# Fitting a minibinder to a strand edge and loop of an ester cyclase

The exposed edge of a β-strand poses a double chemical problem. Its backbone offers hydrogen bonds that water already satisfies, so a binder has to line up closely enough to replace them while also accommodating the side chains on either face. On this target, an ester cyclase from Actinomycetes, those side chains mix greasy and polar groups, as do those of a neighbouring loop.

Target sequence: MRPAQNRGGEVVARVIEGVWNSGRVDDLDLLLAAGYVRHGRDSSTSADAVKESVLLTRRAFPDLHTTIRHLVCDGDLVATHWRSVGTHRGDFHDLPVTGRTVEITGMTFSRLSGDRIAEEWESWDHRDLFASLGVVNLWEA

Starting minibinder, 66 residues: GRRLLFSKEFDSQKELLKYLKKNRKMFKKMIKENYDADAPGDLSRVALTLIEDDNGKWALMLFKNE

Predicted structure:
């Protein structure tokens, strides 16, 4: 039995189940390290920005549910392949409510410091999300 | 963040596209005035968009990402 090897995976799973799937955003105070940063497509965000994103997303998609498809741990790094499903029923980036159900997959690397996540790198296709909601971009620059 | 610069609702996509064609110069000007070629990232900084809502109405929208 190697419980120390799996602690990072357990922390990541607790974020997905407790925070994203249940909306318990204050659990991040115990699961993220001081100075936490999440790197996304455009910019880096703080722990407070993650809490706000969870609340906004769950308001827009009240049935939001994220599952772990694959999770791999190596040292202090956890790689997670996840899948999220939800139905657009609330305000989301000023779009009119579409009622569409969307499915998005993505990958996140999470670096642990002790029993807390200190840093993350996230990749998923934002344009695929908007296309699934029926957004058609006629022109973009 | 994302900002909504223009929004107008139509009863059909056909009426939306007709309005867009009639007002082409206005939209080109709005897009040009809000474009930032030096902004980082993969996503467009300005997007002219249409979408159908859950009541069958169509929205023409112009967004700026910051």

Every structure and outcome here is computed rather than measured, with each edit judged by how a predictive model rates the interface.

In the starting model, the binder's second strand runs alongside target residues V135 to A141. Its first helix reaches target W139, while its strands and a connecting turn meet the target loop from H93 to T98. Each mutant is built on the best design so far, called the baseline, and compared with it.

## The central strand and the target loop

The first mutant, M to W at position 61, is predicted to bind far worse. The baseline's M61, on the third strand, rests against target L95 and P96, whereas the mutant has no reliable docked arrangement. A large, rigid indole may not fit where a flexible chain does.

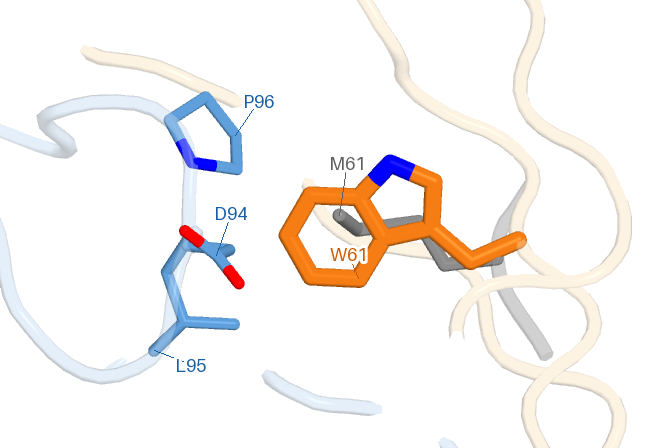
M to W at position 61 beside target D94, L95 and P96, with the old side chain gray, the new one orange and target residues blue. In every panel, a dashed line is a polar contact in that particular model; the description keeps to bonds found in a majority of the models.

With L to M at position 50, predicted affinity rises sharply, and this mutant becomes the baseline. Both residues hydrogen-bond through the backbone to target V136 and lie against V136 and L138. Nearby, binder T49 trades its hydrogen bond to target N137 for packing, and binder V46 loses touch with target W139. These shifts do not readily explain so large a gain, though unbranched methionine may settle more comfortably against the same partners.

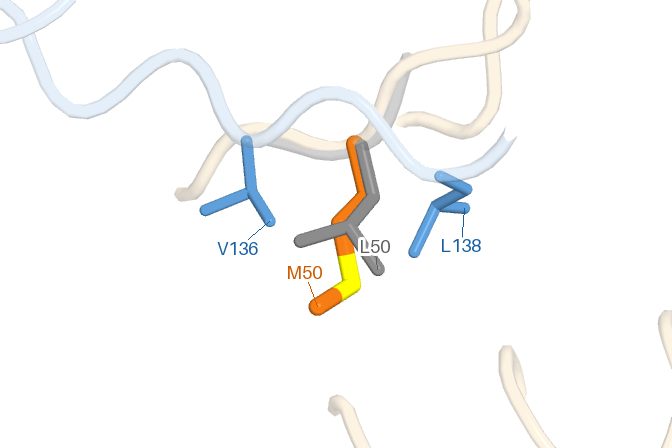
L to M at position 50, with target V136 and L138.

M to I at position 50 underperforms in silico. Isoleucine keeps the same contacts with target V136 and L138, while binder T49 returns to hydrogen bonding with target N137. Both branched isomers trail methionine, suggesting that shape matters here beyond greasiness.

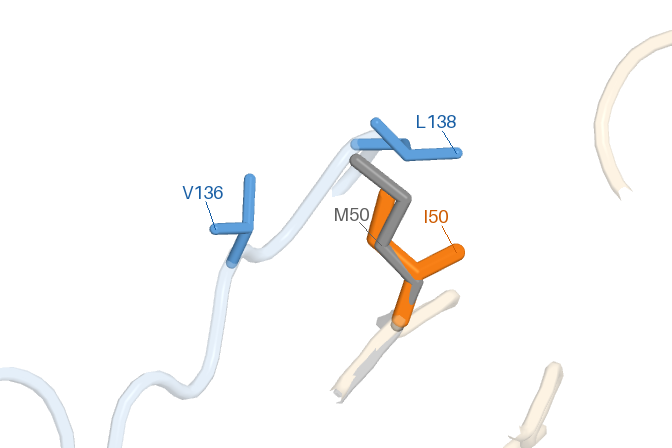
M to I at position 50, with target V136 and L138.

D to K at position 54 leaves predicted affinity about the same, so aspartate stays. Either residue forms a backbone hydrogen bond with target V97 and touches V97 and T98. This turn probably holds on through its main chain, making charge a minor concern.

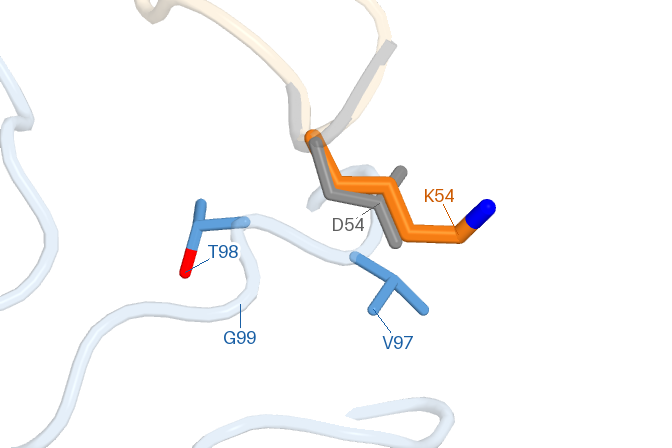
D to K at position 54, near target V97, T98 and G99.

I to Q at position 51 is predicted to destabilize the complex severely. Binder I51 nestles among target L95, P96, T98, G134 and V135, where loop meets strand. With glutamine, the model cannot place the binder with confidence, plausibly because an amide is costly to bury in this largely nonpolar hollow.

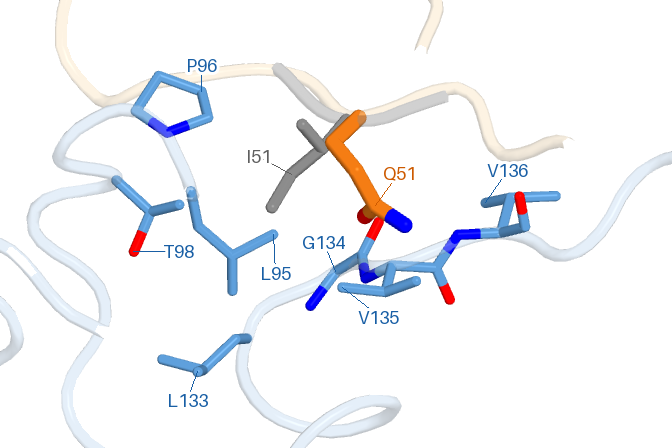
I to Q at position 51, overlaid on the baseline pose among target L95, P96, T98, G134 and V135.

Combining D to T at position 42 with D to P at position 54 gives much lower predicted affinity. In the baseline, binder D42 forms a salt bridge with target R41, and binder D54 bonds to the backbone of target V97. The mutant yields no dependable complex. Threonine removes the charge, and proline stiffens the turn and lacks a backbone NH, so either could be responsible.

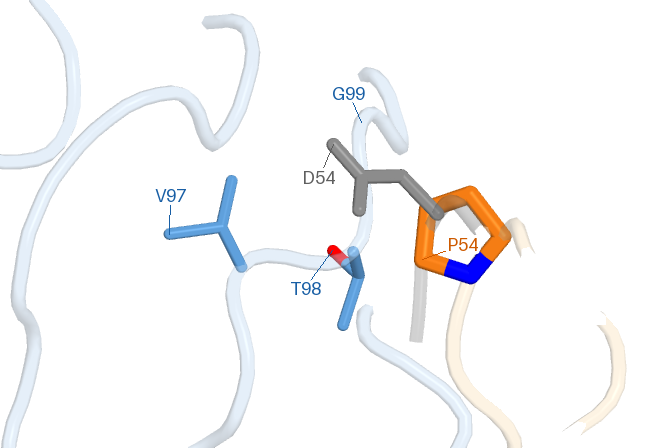
D to P at position 54, near target V97, T98 and G99.

A mutant carrying T to F at position 49 and F to T at position 63 is predicted to bind far worse. Binder T49 lies against target V135 and N137, and binder F63 covers target L95. Once they are exchanged, the binder's placement becomes uncertain. Crowding at 49 and lost hydrophobic cover at 63 are both possible causes.

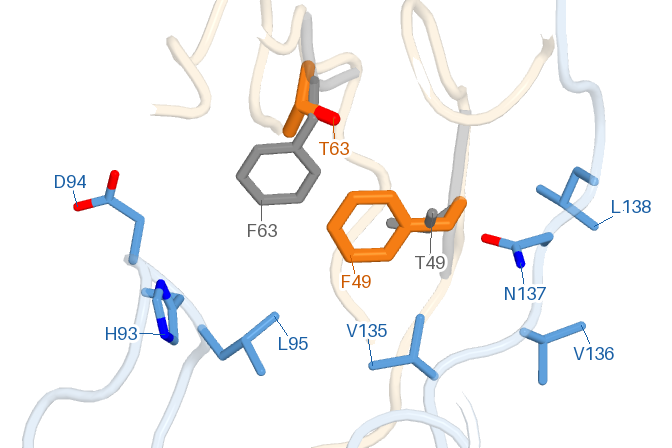
T to F at position 49 and F to T at position 63, overlaid on the baseline pose near target L95, V135 and N137.

## The target's tail and the helix beside it

V to F at position 46 lowers predicted affinity. Valine's backbone bonds to target A141, but phenylalanine holds no lasting contact. The binder also loses Y35 against target A141, L48's backbone bond to target W139, and F63 against target L95. New contacts with target D94 and P96 apparently fail to make up for a loosened strand end.

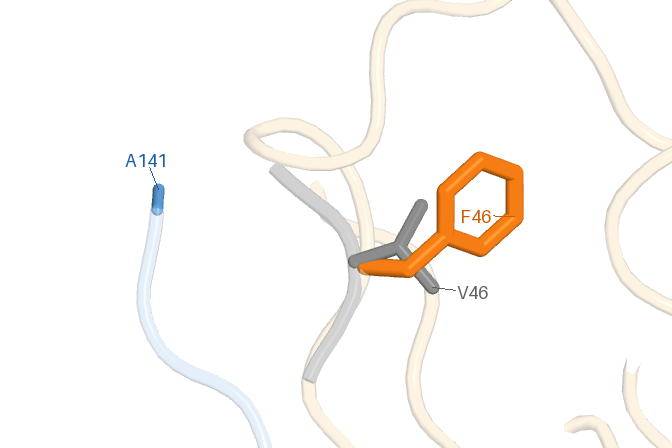
V to F at position 46, beside target A141.

F to D at position 27 is predicted to destabilize the complex. Neither side chain at this helix position touches the target consistently, so the contacts offer no explanation. Replacing an aromatic ring with a charge might disturb the binder's own packing.

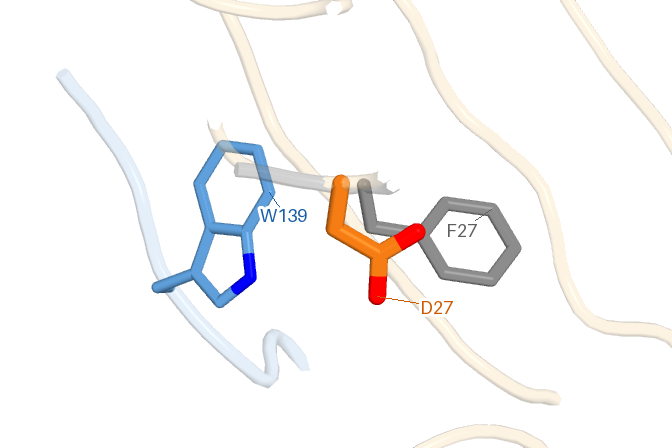
F to D at position 27, with target W139.

## The loop's rim and the length of the strand

Together, D to E at position 54 and M to Q at position 61 outperform the baseline in silico, and both are carried forward. E54 retains the contacts with target V97 and T98. Q61 gives up methionine's packing against target L95 and P96 for a hydrogen bond to the backbone of target D94, while binder A59 now meets P96. The new bond is a plausible contributor, but neither edit is tested alone.

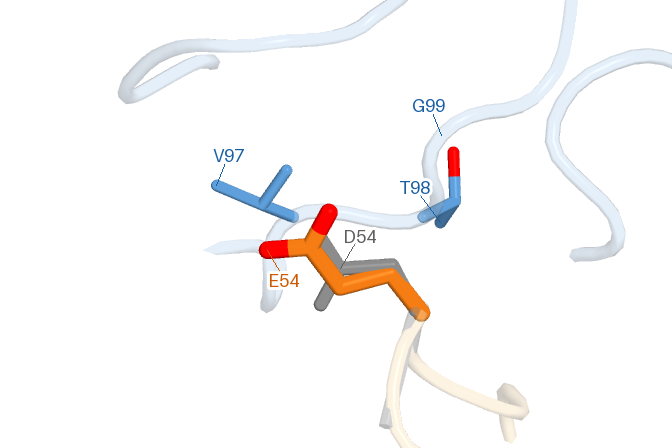
D to E at position 54, near target V97, T98 and G99.

Predicted affinity falls steeply with T to Y at position 49 plus M to N at position 50. Tyrosine keeps target V135 but touches L95 in place of N137. Asparagine preserves the backbone bond to target V136 and the contact with L138, yet no longer packs against V136. A short polar group probably suits that greasy pair poorly, although tyrosine may share the blame.

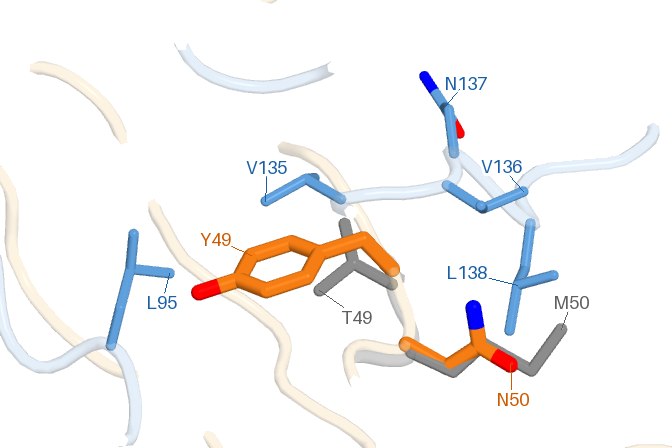
T to Y at position 49 and M to N at position 50, with target L95 and V135 through L138.

V to F at position 46, now made on the updated baseline, is predicted to bind about equally well and is not kept. The backbone bond to target A141 gives way to a glancing contact with W139. Binder L48 gains target L138, while binder K28 and Y35 lose target W139 and A141, respectively. Binder D42 also stops sitting close to the target's own D42. Gains and losses may cancel, and an edit's effect evidently can depend on its background.

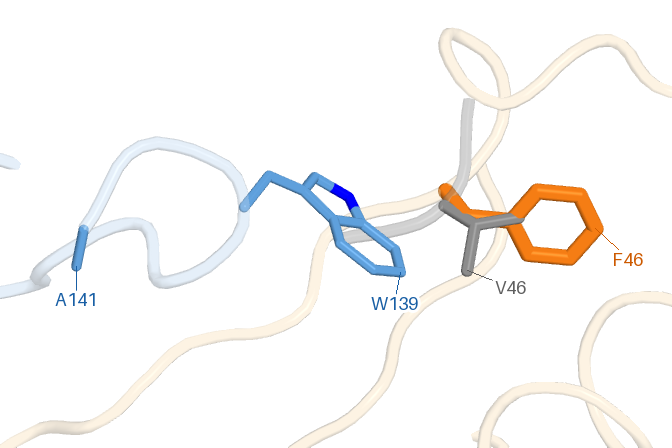
V to F at position 46, with target W139 and A141.

Y to F at position 35, paired with I to R at position 51, underperforms badly in silico. Baseline Y35 touches target A141 and I51 fills the hollow between loop and strand, but the mutant has no convincing bound position. Burying a charge at 51 seems the likelier problem, given the glutamine result, though the loss of tyrosine's hydroxyl is not separately tested.

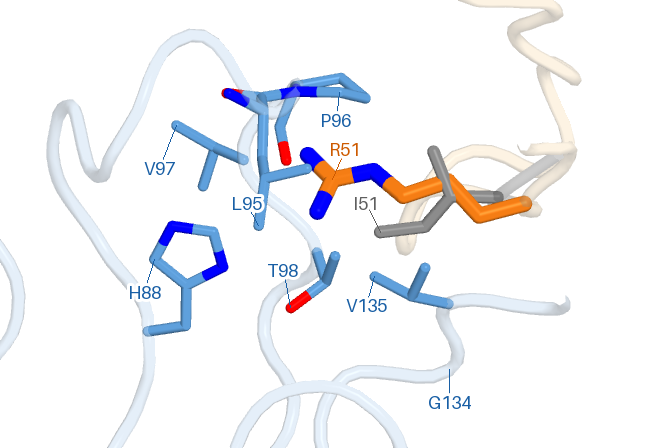
I to R at position 51, overlaid on the baseline pose among target L95, P96, T98, G134 and V135.

Making M to L at position 50 and Q to M at position 61 leaves predicted affinity far lower. Leucine keeps target V136 and L138, while M61 exchanges the bond to target D94 for packing against L95 and P96. Binder K28 and A59 lose their target contacts, and T49 reverts to hydrogen bonding with target N137. The result agrees with the earlier preference for M50, without showing what position 61 adds.

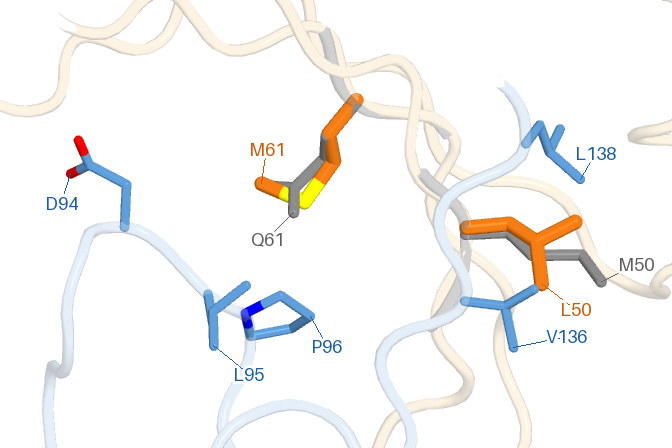
M to L at position 50 and Q to M at position 61, with target D94, L95, P96, V136 and L138.

The mutant with Q to K at position 61 is predicted to bind worse. Both side chains hydrogen-bond to the backbone of target D94, so the contacts do not distinguish them. A neutral amide may be easier than a charge to shelter beside target L95 and P96.

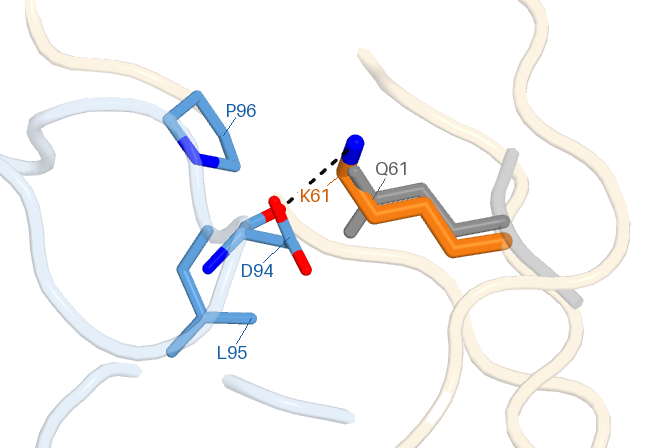
Q to K at position 61, beside target D94, L95 and P96.

## The charged edge and the surroundings of target W139

D to K at position 42 makes no appreciable difference to predicted affinity, and the baseline stands. Here the binder's aspartate lies near the like-charged target D42, whereas lysine only grazes target R41 and D42. With opposite charges adjacent on the target, either sign probably meets both attraction and repulsion.

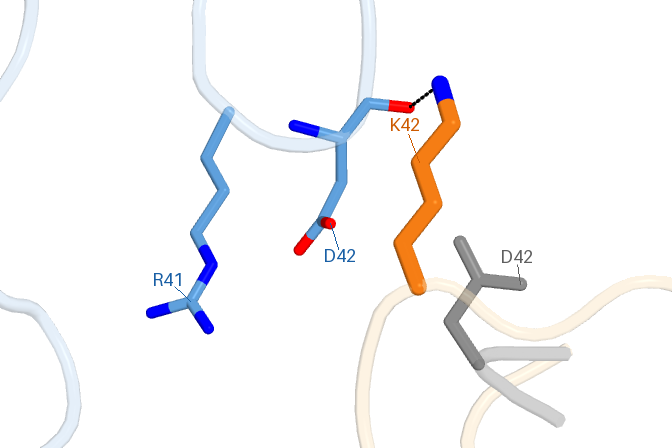
D to K at binder position 42, facing target R41 and D42.

I to V at position 31 is predicted to destabilize the complex greatly. Binder I31 reaches from the helix to target W139, and with valine no trustworthy docking emerges. The side chains differ by just one carbon, suggesting that reach matters, although valine's weaker preference for helices could also contribute.

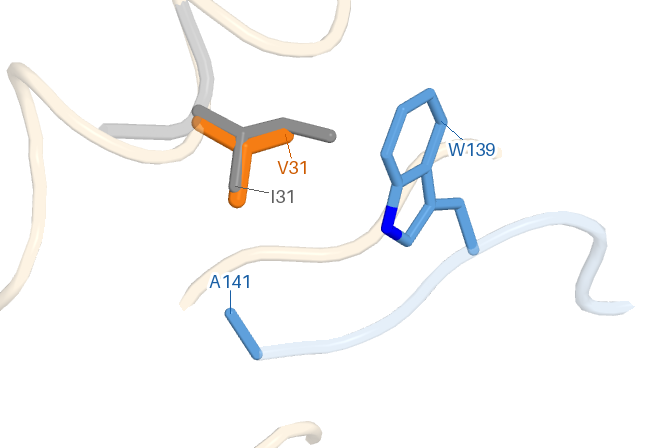
I to V at position 31, overlaid on the baseline pose near target W139 and A141.

With V to K at position 46 and F to W at position 63, predicted affinity falls heavily. The baseline's V46 pairs with the backbone of target A141 and its F63 covers target L95, while the mutant's binding mode is unresolved. Either a new charge on the strand or a larger ring against the loop could be the cause.

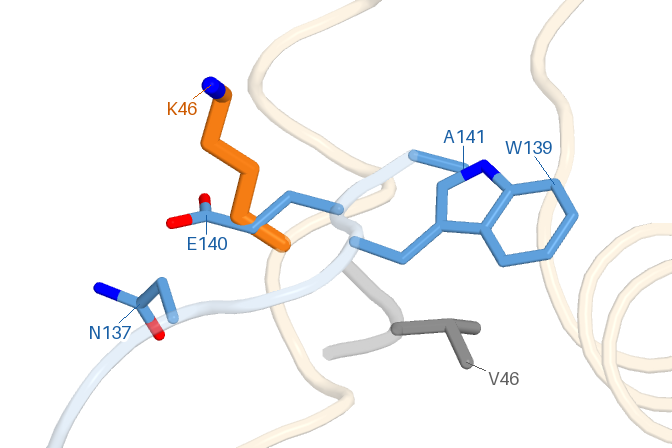
V to K at position 46, overlaid on the baseline pose near target N137, W139, E140 and A141.

L to A at position 20 with R to E at position 24 is predicted to bind better and becomes the baseline. L20 only brushes target L138, and A20 similarly skims L138 and W139. E24 settles against W139, which R24 hardly reaches. Binder L17, F27 and A47 gain contacts with target L138, W139 and E140, respectively. The helix may be seating more closely, but the credit cannot be divided between the edits.

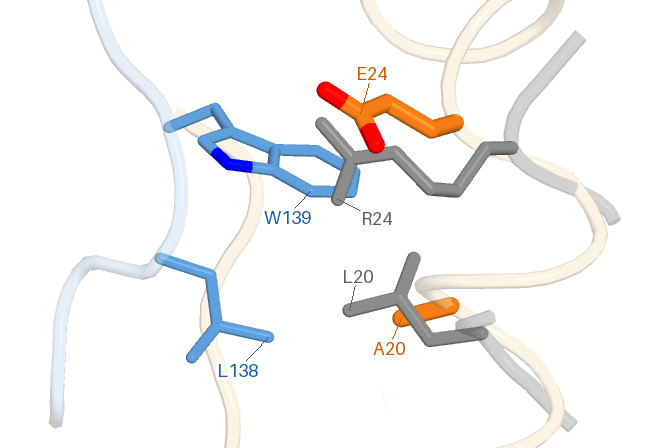
L to A at position 20 and R to E at position 24, with target L138 and W139.

## The whole interface

That mutant is the best design overall, with a confidently modelled interface and far higher predicted affinity than the start. It differs from the start in carrying A20, E24, M50, E54 and Q61.

Final sequence: GRRLLFSKEFDSQKELLKYAKKNEKMFKKMIKENYDADAPGDLSRVALTMIEDENGKWALQLFKNE

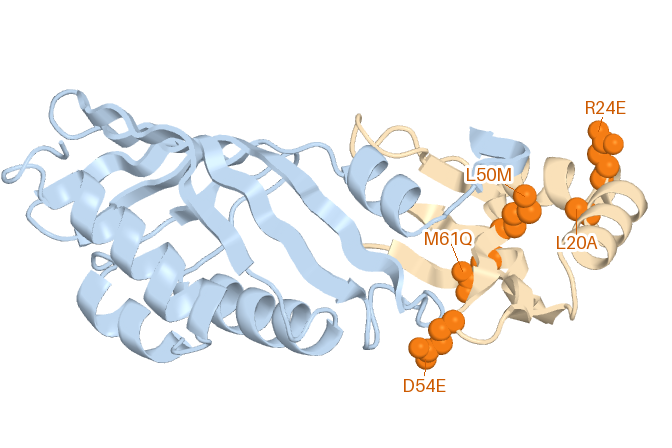
The final complex, with the target pale blue, the binder pale orange and side chains that differ from the start as orange spheres.

The predictions favor a binder strand, positions 45 to 50, whose backbone pairs with the target between V136 and A141, supported by closely fitted hydrophobic side chains. That means flexible methionine at 50 against target V136 and L138, isoleucine at 51 between loop and strand, and isoleucine at 31 in a helix that packs around target W139. Alanine at 20 and glutamate at 24 are favored as a pair. Along the target loop, glutamine is preferred to lysine at 61, phenylalanine at 63 covers L95, and position 54 supplies a backbone bond to V97.

The predictions argue against polar or charged residues at 51, leucine or isoleucine at 50, tryptophan at 61, aspartate at 27 and shortening I31. Proline at 54, aromatic rings at 49 and replacements for F63 deserve caution, although each appears only alongside another edit. Phenylalanine at 46 is neutral at best, and reversing the charge at 42 or 54 brings no predicted benefit.